Q: A lysine on one of the target's strands sits between aspartates of the antibody. What are these two molecules? Here are their sequences.

Target: MKTRMSAYDPETRSVTVTFSDGTISHKRTVNACLDAEGYFDRKATAERVQEVARGVAVKIAAGVVTNPPKPERKRKAG

Starting antibody: VH: QVQLVQSGAEVKKPGASVKVSCKASGYTFTSHYMHWVRQAPGQGLEWMGYIDPKDGSTKYNEKFKGKATMTSDTSASTAYMELSSLRSDDTAVYYCARNVFLDRWNFDYWGQGTTVTVSS VL: DIVMTQSPSTLSASVGDRVTITCKASQSIDKLLAWYQQKPGKAPKLLISDASTLQSGVPSRFSGSGSGTEFTLTISSLQPDDFATYFCQQYFFFPLTFGQGTKLEIK

This is the structural model for those sequences.
């Protein structure tokens, strides 16, 4: 499962994450982890995102999370 | 091979609106966010926001909320940005730019820019 | 908002010179910084991502370094094609922000 994490949004205290297994792509908001001083902790947030990714992978395998097929370009897309 | 082609230059009067287009080719349009960046004459770059063409969701720089509206048409592989209630200080070059699909929110391909001139 | 401050604003140098451009962030952005080159009348071109990763097709005389709040772009031997304005950009925090630019003039 590959993940793409956005920049931190301080207004929502979250990041937007795209999860992909190469076939299915799923986007969701993940609440950021904060350090002891209340500031954005990118490393801890990335670790939380990996935990979420494992859950998303299970849901994809079970057919609970799906995404539309890739856009078609032509009948013989190269 | 990735190419972003923007609509031509526009000259507008204060109070008007303008809609700039950015047609994408050479990649799957819905697999990347499309960003808009402006550059006022002789000045630096300002990030305006993005649209996710896959679901139409947007994020705006607070500075441009109410000024800019970002949309896309996936059947045309085209992103749009509309600027409303134009003022002379909206005079700038407006770029569309694609973010890298990896966990890096920088811009690997840019449109050629659209000059919008608002003459008072 | 994260303020990105570049220095110098304008740099005059000769072909063959080693030049260094500095970008400072108002708070730590880790290594999430890109450098762009912009020639007159053209869109910016991505040179470097993640502070130091050279983009494919960019000449090896370009290099980047730094982390946290201070970053540098270096051109090891200036060529005539390098006359341009250079911008840094952070992508650690929304809104995404650019430095004000450094204009590199060939002497």
């Amino acid at each position: 499962m590959k993940t793409r994490m956005s920049a931190y949004d301080p207004e929502t205290r979250s990041v937007t994450v795209t999860f992909s297994d190469g076939t299915i792509s799923h986007k969701r908001t993940v609440n950021a982890c904060l350090d002891a001083e209340g500031y954005f902790d990118r490393k801890a947030t990335a670790e939380r995102v990996q935990e979420v990714a494992r859950g998303v992978a299970v849901k994809i395998a079970a057919g609970v999370v799906t995404n539309p097929p890739k856009p078609e370009r032509k009948r013989k897309a190269g | 091979q990735v190419q972003l082609v923007q609509s031509g230059a526009e000259v507008k009067k204060p109070g008007a609106s303008v809609k700039v287009s950015c047609k994408a080719s050479g990649y799957t349009f819905t697999s990347h966010y499309m960003h808009w960046v402006r550059q006022a004459p002789g000045q630096g770059l300002e990030w305006m926001g993005y649209i996710d063409p896959k679901d139409g969701s947007t994020k705006y720089n607070e500075k441009f909320k109410g000024k800019a509206t970002m949309t896309s048409d996936t059947s045309a592989s085209t992103a749009y940005m509309e600027l409303s209630s134009l003022r002379s200080d909206d005079t700038a070059v407006y770029y569309c730019a694609r973010n890298v699909f990896l966990d890096r929110w920088n811009f690997d391909y840019w449109g050629q820019g659209t000059t919008v001139t608002v003459s008072s | 908002d994260i303020v990105m401050t570049q220095s110098p604003s304008t740099l005059s140098a000769s072909v063959g010179d080693r030049v260094t451009i500095t970008c400072k962030a108002s708070q730590s952005i880790d290594k999430l910084l890109a450098w762009y080159q912009q020639k007159p009348g053209k869109a910016p071109k991505l040179l470097i991502s993640d502070a130091s990763t050279l983009q494919s097709g960019v000449p090896s005389r370009f290099s980047g370094s730094g982390s946290g709040t201070e970053f540098t772009l270096t051109i090891s031997s200036l060529q005539p094609d390098d006359f341009a304005t250079y911008f840094c950009q952070q992508y650690f925090f929304f809104p995404l922000t650019f430095g004000q630019g450094t204009k590199l003039e060939i002497k």

A: The target is a KTSC domain-containing protein, and the binder is an antibody Fv, numbered sequentially along each chain. All structures are computed rather than measured, as is every verdict on whether binding rises, falls or holds.

That lysine is target Lys27, which forms salt bridges with heavy-chain Asp52 and Asp55. Elsewhere, light-chain CDR-L3 lies along target Ser6 to Asp9. Each mutant is built on and compared with the incumbent, the best design so far.

Q: Summarise what heavy-chain Asp55Gln does to binding.

A: Predicted binding is reduced. Asp55, in CDR-H2, pairs with target Lys27, and neutral glutamine cannot form that salt bridge. The lost charge is a plausible cause, though the mutant cannot be placed reliably on the target.

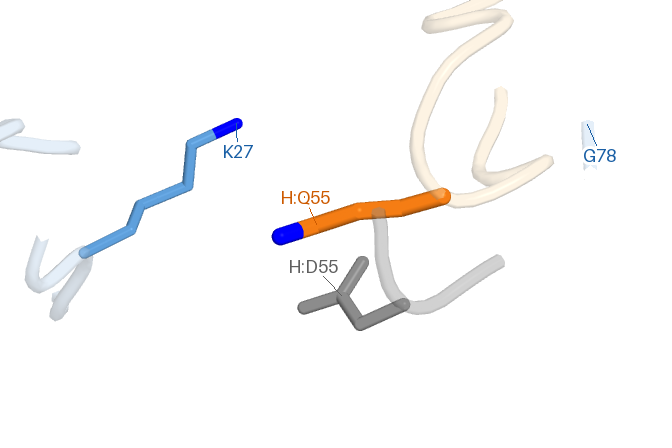
Heavy-chain Asp55Gln with target Lys27 and Gly78, showing the old side chain in gray, the new one in orange and target residues in blue. These views use one predicted model apiece and draw its polar contacts as dashes; the discussion ignores those that don't recur across predictions.

Q: Does heavy-chain Tyr33Ile reduce affinity?

A: No, predicted affinity seems steady. This CDR-H1 tyrosine only grazes target Arg4, Thr16, Thr18 and Lys27, and isoleucine makes no lasting contact, so there was probably little to lose. The starting design remains the incumbent.

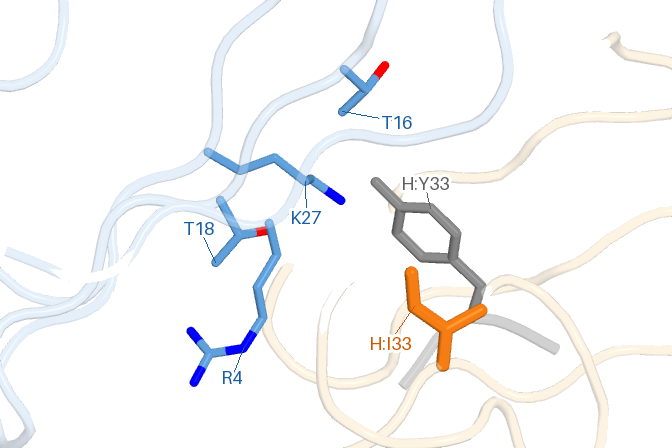
Heavy-chain Tyr33Ile with target Arg4, Thr16, Thr18 and Lys27.

Q: True or false: heavy-chain Asp103Leu makes a weaker binder.

A: True, it is predicted to be much weaker. Asp103, in CDR-H3, only brushes target Arg4 here, and the mutant's placement is uncertain, so the contacts don't explain so large a loss. Removing a negative charge near an arginine may contribute.

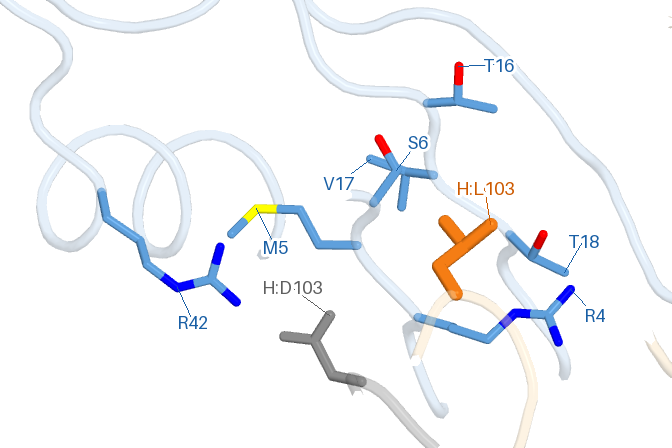
Heavy-chain Asp103Leu, overlaid on the earlier design's pose, with target residues including Arg4, Met5 and Ser6.

Q: Does light-chain Phe93Met render the antibody less effective at binding?

A: No, far more effective in the prediction, and this mutant becomes the incumbent. Phe93, in CDR-L3, rests against target Tyr8, while methionine reaches both Tyr8 and Pro10. Its flexible chain may follow that surface better than a rigid ring.

Other shifts could matter too. Heavy-chain Lys65 gains a salt bridge with target Glu11, and heavy-chain Leu102 settles against target Arg4, although heavy-chain Trp105 loses its hydrogen bond to the backbone of target Met5.

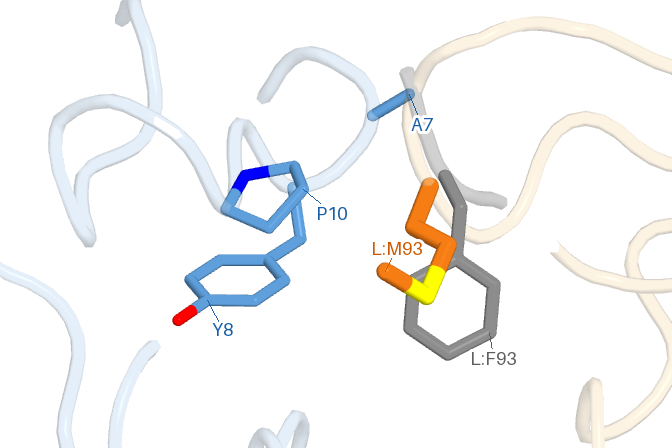
Light-chain Phe93Met with target Ala7, Tyr8 and Pro10.

Q: What's the likely effect of heavy-chain Phe101Ser?

A: A predicted gain in binding, so it is carried forward. This CDR-H3 phenylalanine lies against target Arg4 in the starting design but has no stable contact in the incumbent. Serine only skims that arginine, so contacts hardly explain the gain. Shedding an idle, bulky ring may help the loop settle.

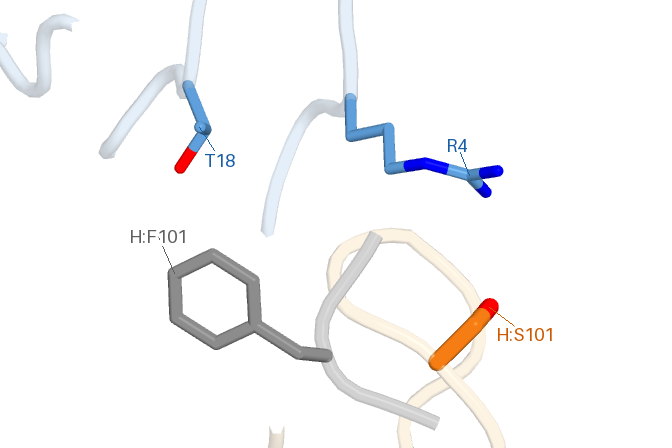
Heavy-chain Phe101Ser with target Arg4 and Thr18.

Q: Sum up the consequence of heavy-chain Asp55Thr.

A: Reduced binding is predicted. The salt bridge with target Lys27 gives way to a glancing contact, and heavy-chain Ser57 loses its hydrogen bond to the same lysine. Glutamine and threonine both fall short here, which suggests that the charge matters.

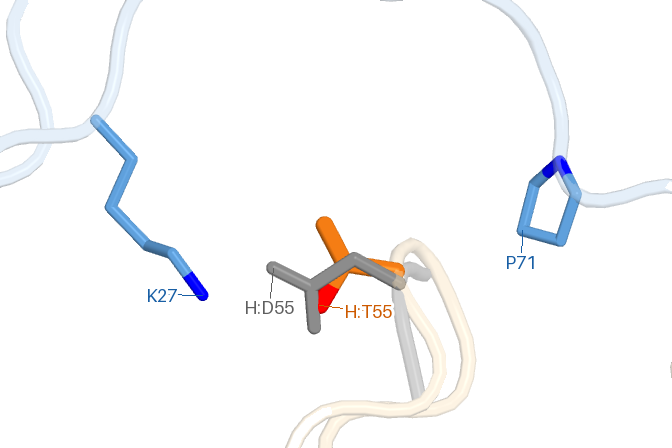
Heavy-chain Asp55Thr with target Lys27 and Pro71.

Q: Does light-chain Leu96Tyr lower affinity?

A: Yes, modelled affinity drops sharply. Leu96, in CDR-L3, scarcely reaches target Ala7, whereas tyrosine presses against it. The added contact doesn't account for a loss, but the larger, more polar side chain may crowd a position that usually lies near the junction of the antibody's chains.

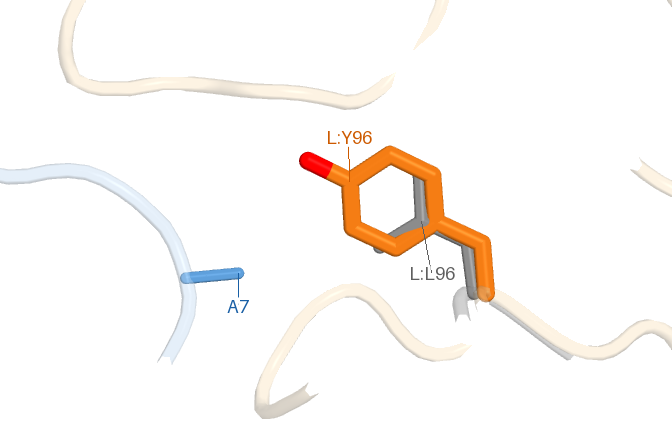
Light-chain Leu96Tyr with target Ala7.

Q: True or false: light-chain Phe92Tyr and Phe94Ile together weaken binding.

A: False; computed binding barely shifts, and the incumbent stays. Both CDR-L3 positions keep their backbone hydrogen bonds with the backbone of target Tyr8. Tyr92 still lies against target Phe40 and Arg42 and adds a hydrogen bond to the Phe40 backbone. Ile94 holds on to target Asp9 but gives up packing against Ala7.

Meanwhile, heavy-chain Trp105 picks up target Ala7, heavy-chain Arg104 approaches the similarly charged target Arg42, and light-chain Met93 leaves target Pro10. Gains and losses may cancel, but neither mutation can be judged alone.

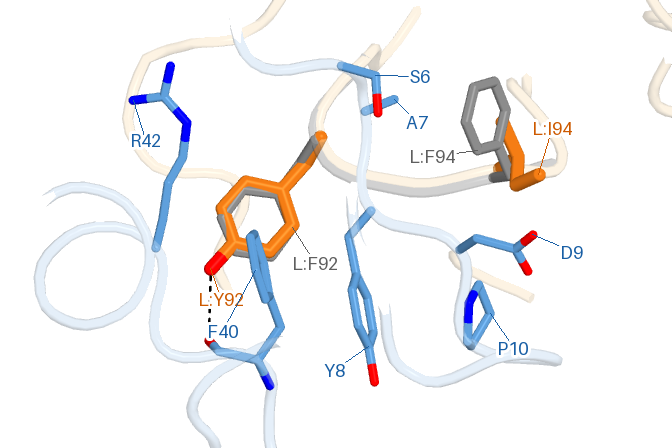
Light-chain Phe92Tyr and Phe94Ile with target Ser6 to Pro10, Phe40 and Arg42.

Q: Is binding less effective with light-chain Leu32Gln?

A: No, it is predicted to be equally effective, so leucine stays. Both side chains at this CDR-L1 position lean on target Arg42, a contact that apparently tolerates a neutral polar residue as well as a hydrophobic one.

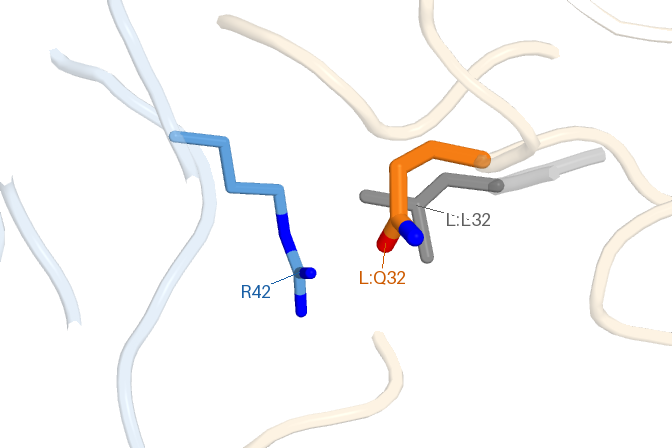
Light-chain Leu32Gln with target Arg42.

Q: What is light-chain Phe94Tyr likely to do?

A: No real change is expected, and it is not kept. Tyrosine preserves the packing against target Ala7 and Asp9 and the backbone bond with Tyr8, and now also rests against Tyr8. A backbone bond needs no particular side chain, which may explain the tolerance here.

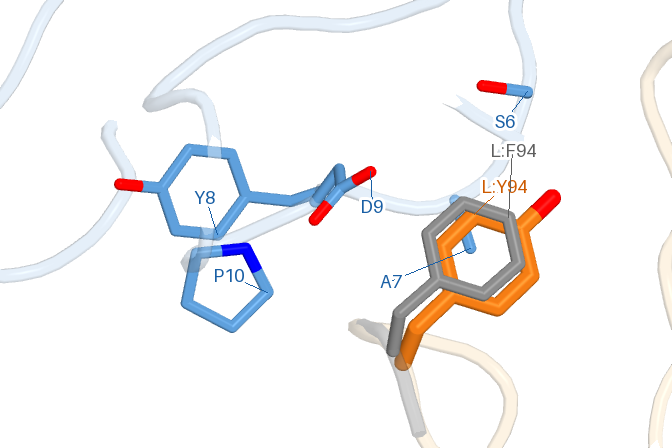
Light-chain Phe94Tyr with target Ser6 to Pro10.

Q: Summarise the binding consequence of light-chain Met93Trp.

A: Computed binding is reduced. Tryptophan retains methionine's contacts with target Tyr8 and Pro10 and extends to Tyr39 and Phe40, but heavy-chain Lys59 loses a salt bridge with target Glu11. Both aromatic residues trail methionine here, perhaps because a stiff ring disturbs the fit nearby.

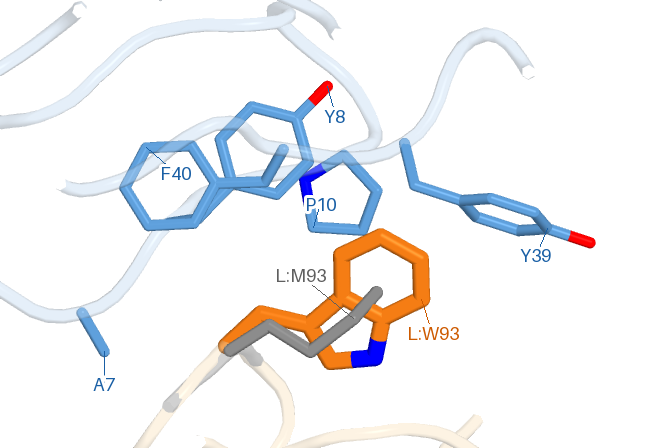
Light-chain Met93Trp with target Ala7, Tyr8, Pro10, Tyr39 and Phe40.

Q: Do heavy-chain Asp103Leu and light-chain Phe92Val together reduce affinity?

A: Yes, predicted affinity falls steeply. In the incumbent, heavy-chain Asp103 nestles against target Arg4 and Met5 and forms a salt bridge with Arg4; leucine keeps only the Arg4 packing. Light-chain Val92 retains the backbone bond with target Tyr8 and the contact with Phe40 but loses Arg42. Light-chain Met93 also slips off target Pro10.

Asp103Leu alone is very costly in the starting design, so it could explain much of this. The valine's share is unknown.

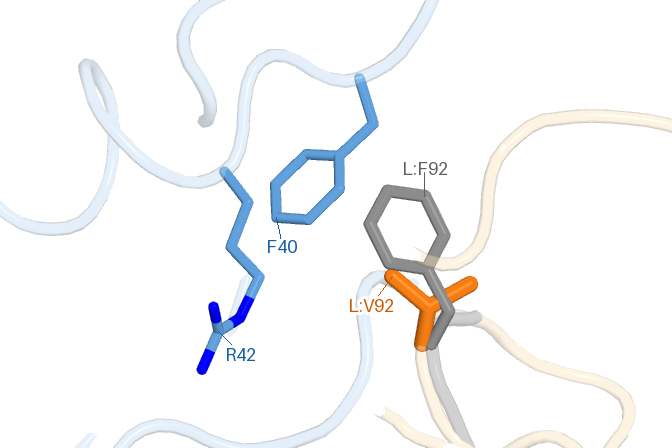
Light-chain Phe92Val with target Phe40 and Arg42.

Q: True or false: heavy-chain Ser57Asp with heavy-chain Trp105Glu gives a weaker binder.

A: False, it is modelled as stronger and becomes the incumbent. In CDR-H2, Asp57 turns serine's hydrogen bond with target Lys27 into a salt bridge. In CDR-H3, Glu105 keeps tryptophan's contact with target Ser6, adds Ala7 and hydrogen-bonds to that alanine's backbone.

Heavy-chain Lys59 gains packing against target Asp9 but loses its salt bridge with Glu11, and heavy-chain Arg104 draws near the positive target Arg42. Better charge pairing and the new backbone contact could each help, but the credit cannot be divided.

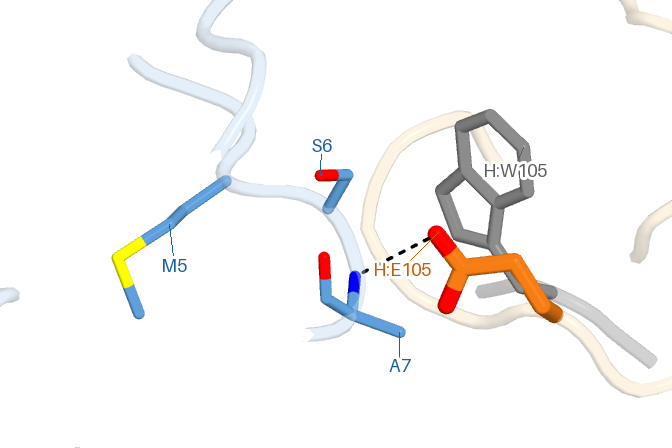
Heavy-chain Trp105Glu with target Met5, Ser6 and Ala7.

Q: Does light-chain Leu32Tyr make binding less effective?

A: No, about equally effective by prediction, so the incumbent stands. Tyrosine keeps the packing against target Arg42 and adds a hydrogen bond to it, while light-chain Phe92 loses its hold on that arginine. One contact may simply replace another.

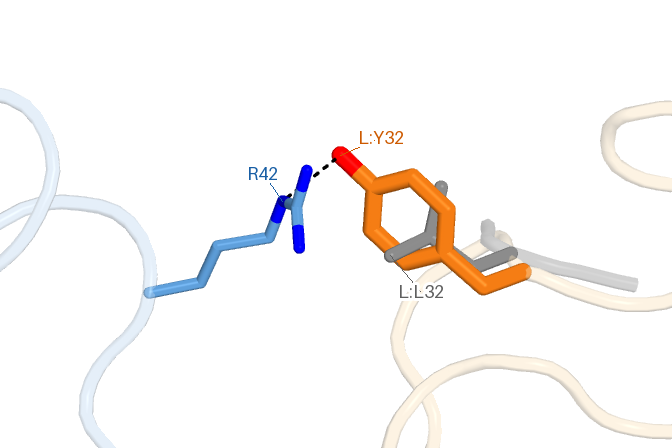
Light-chain Leu32Tyr with target Arg42.

Q: What's the likely effect of light-chain Leu32Glu?

A: A large predicted loss. Glutamate still lies against target Arg42 and adds a salt bridge, but the antibody shifts on the target. Heavy-chain Lys59 stops packing against target Asp9, heavy-chain Lys65 loses its salt bridge with target Glu11, and light-chain Phe92 comes away from target Arg42. Since glutamine is tolerated, the charge may be pulling the interface out of alignment.

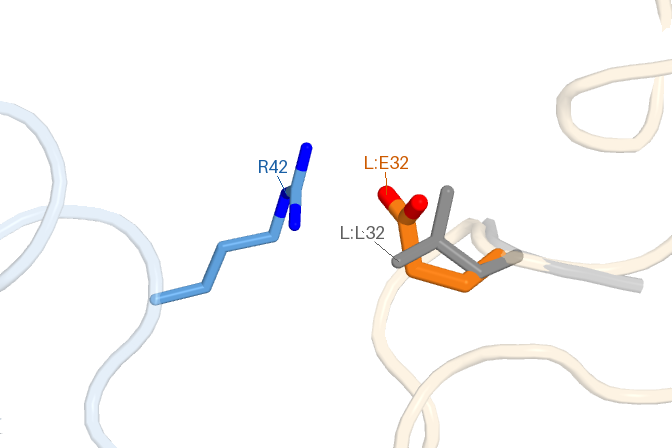
Light-chain Leu32Glu with target Arg42.

Q: Which design comes out best overall?

A: The one carrying light-chain Phe93Met and heavy-chain Ser57Asp, Phe101Ser and Trp105Glu. It is predicted to bind far better than the starting design, and its interface is modelled with confidence.

Its sequence is: VH: QVQLVQSGAEVKKPGASVKVSCKASGYTFTSHYMHWVRQAPGQGLEWMGYIDPKDGDTKYNEKFKGKATMTSDTSASTAYMELSSLRSDDTAVYYCARNVSLDRENFDYWGQGTTVTVSS VL: DIVMTQSPSTLSASVGDRVTITCKASQSIDKLLAWYQQKPGKAPKLLISDASTLQSGVPSRFSGSGSGTEFTLTISSLQPDDFATYFCQQYFMFPLTFGQGTKLEIK

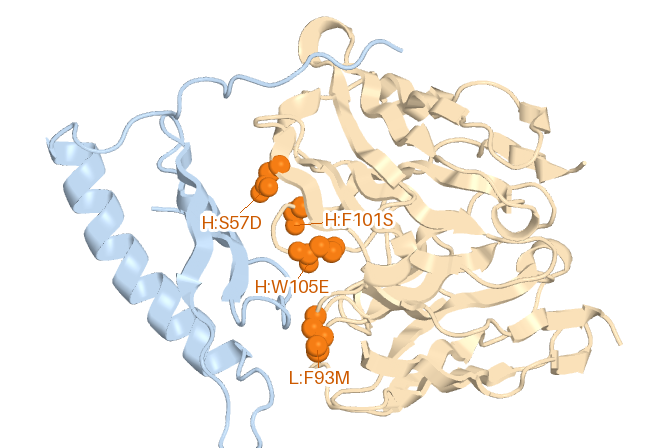
The whole final complex, with the target in pale blue, the binder in pale orange and side chains that differ from the start as orange spheres.

Q: So what does this target want from a binder?

A: On the heavy chain, the predictions favor aspartates at 52, 55 and 57 around target Lys27, with the clearest evidence for 55, and at 103 against target Arg4. They prefer a small serine to phenylalanine at 101. Glutamate at 105, along target Ser6 and Ala7, is supported only together with Asp57.

On the light chain, they favor backbone bonds from 92 and 94 to target Tyr8, with a flexible methionine at 93 over target Tyr8 and Pro10. An aromatic residue at 92 spans target Phe40 and Arg42, while 94 allows some variety and 32 accepts leucine, glutamine or tyrosine.

They disfavor removing the charge at heavy-chain 55 or 103, aromatic rings at light-chain 93, tyrosine at light-chain 96 and glutamate at light-chain 32. An extra contact, even a salt bridge, seems to help only when the rest of the interface can accommodate it.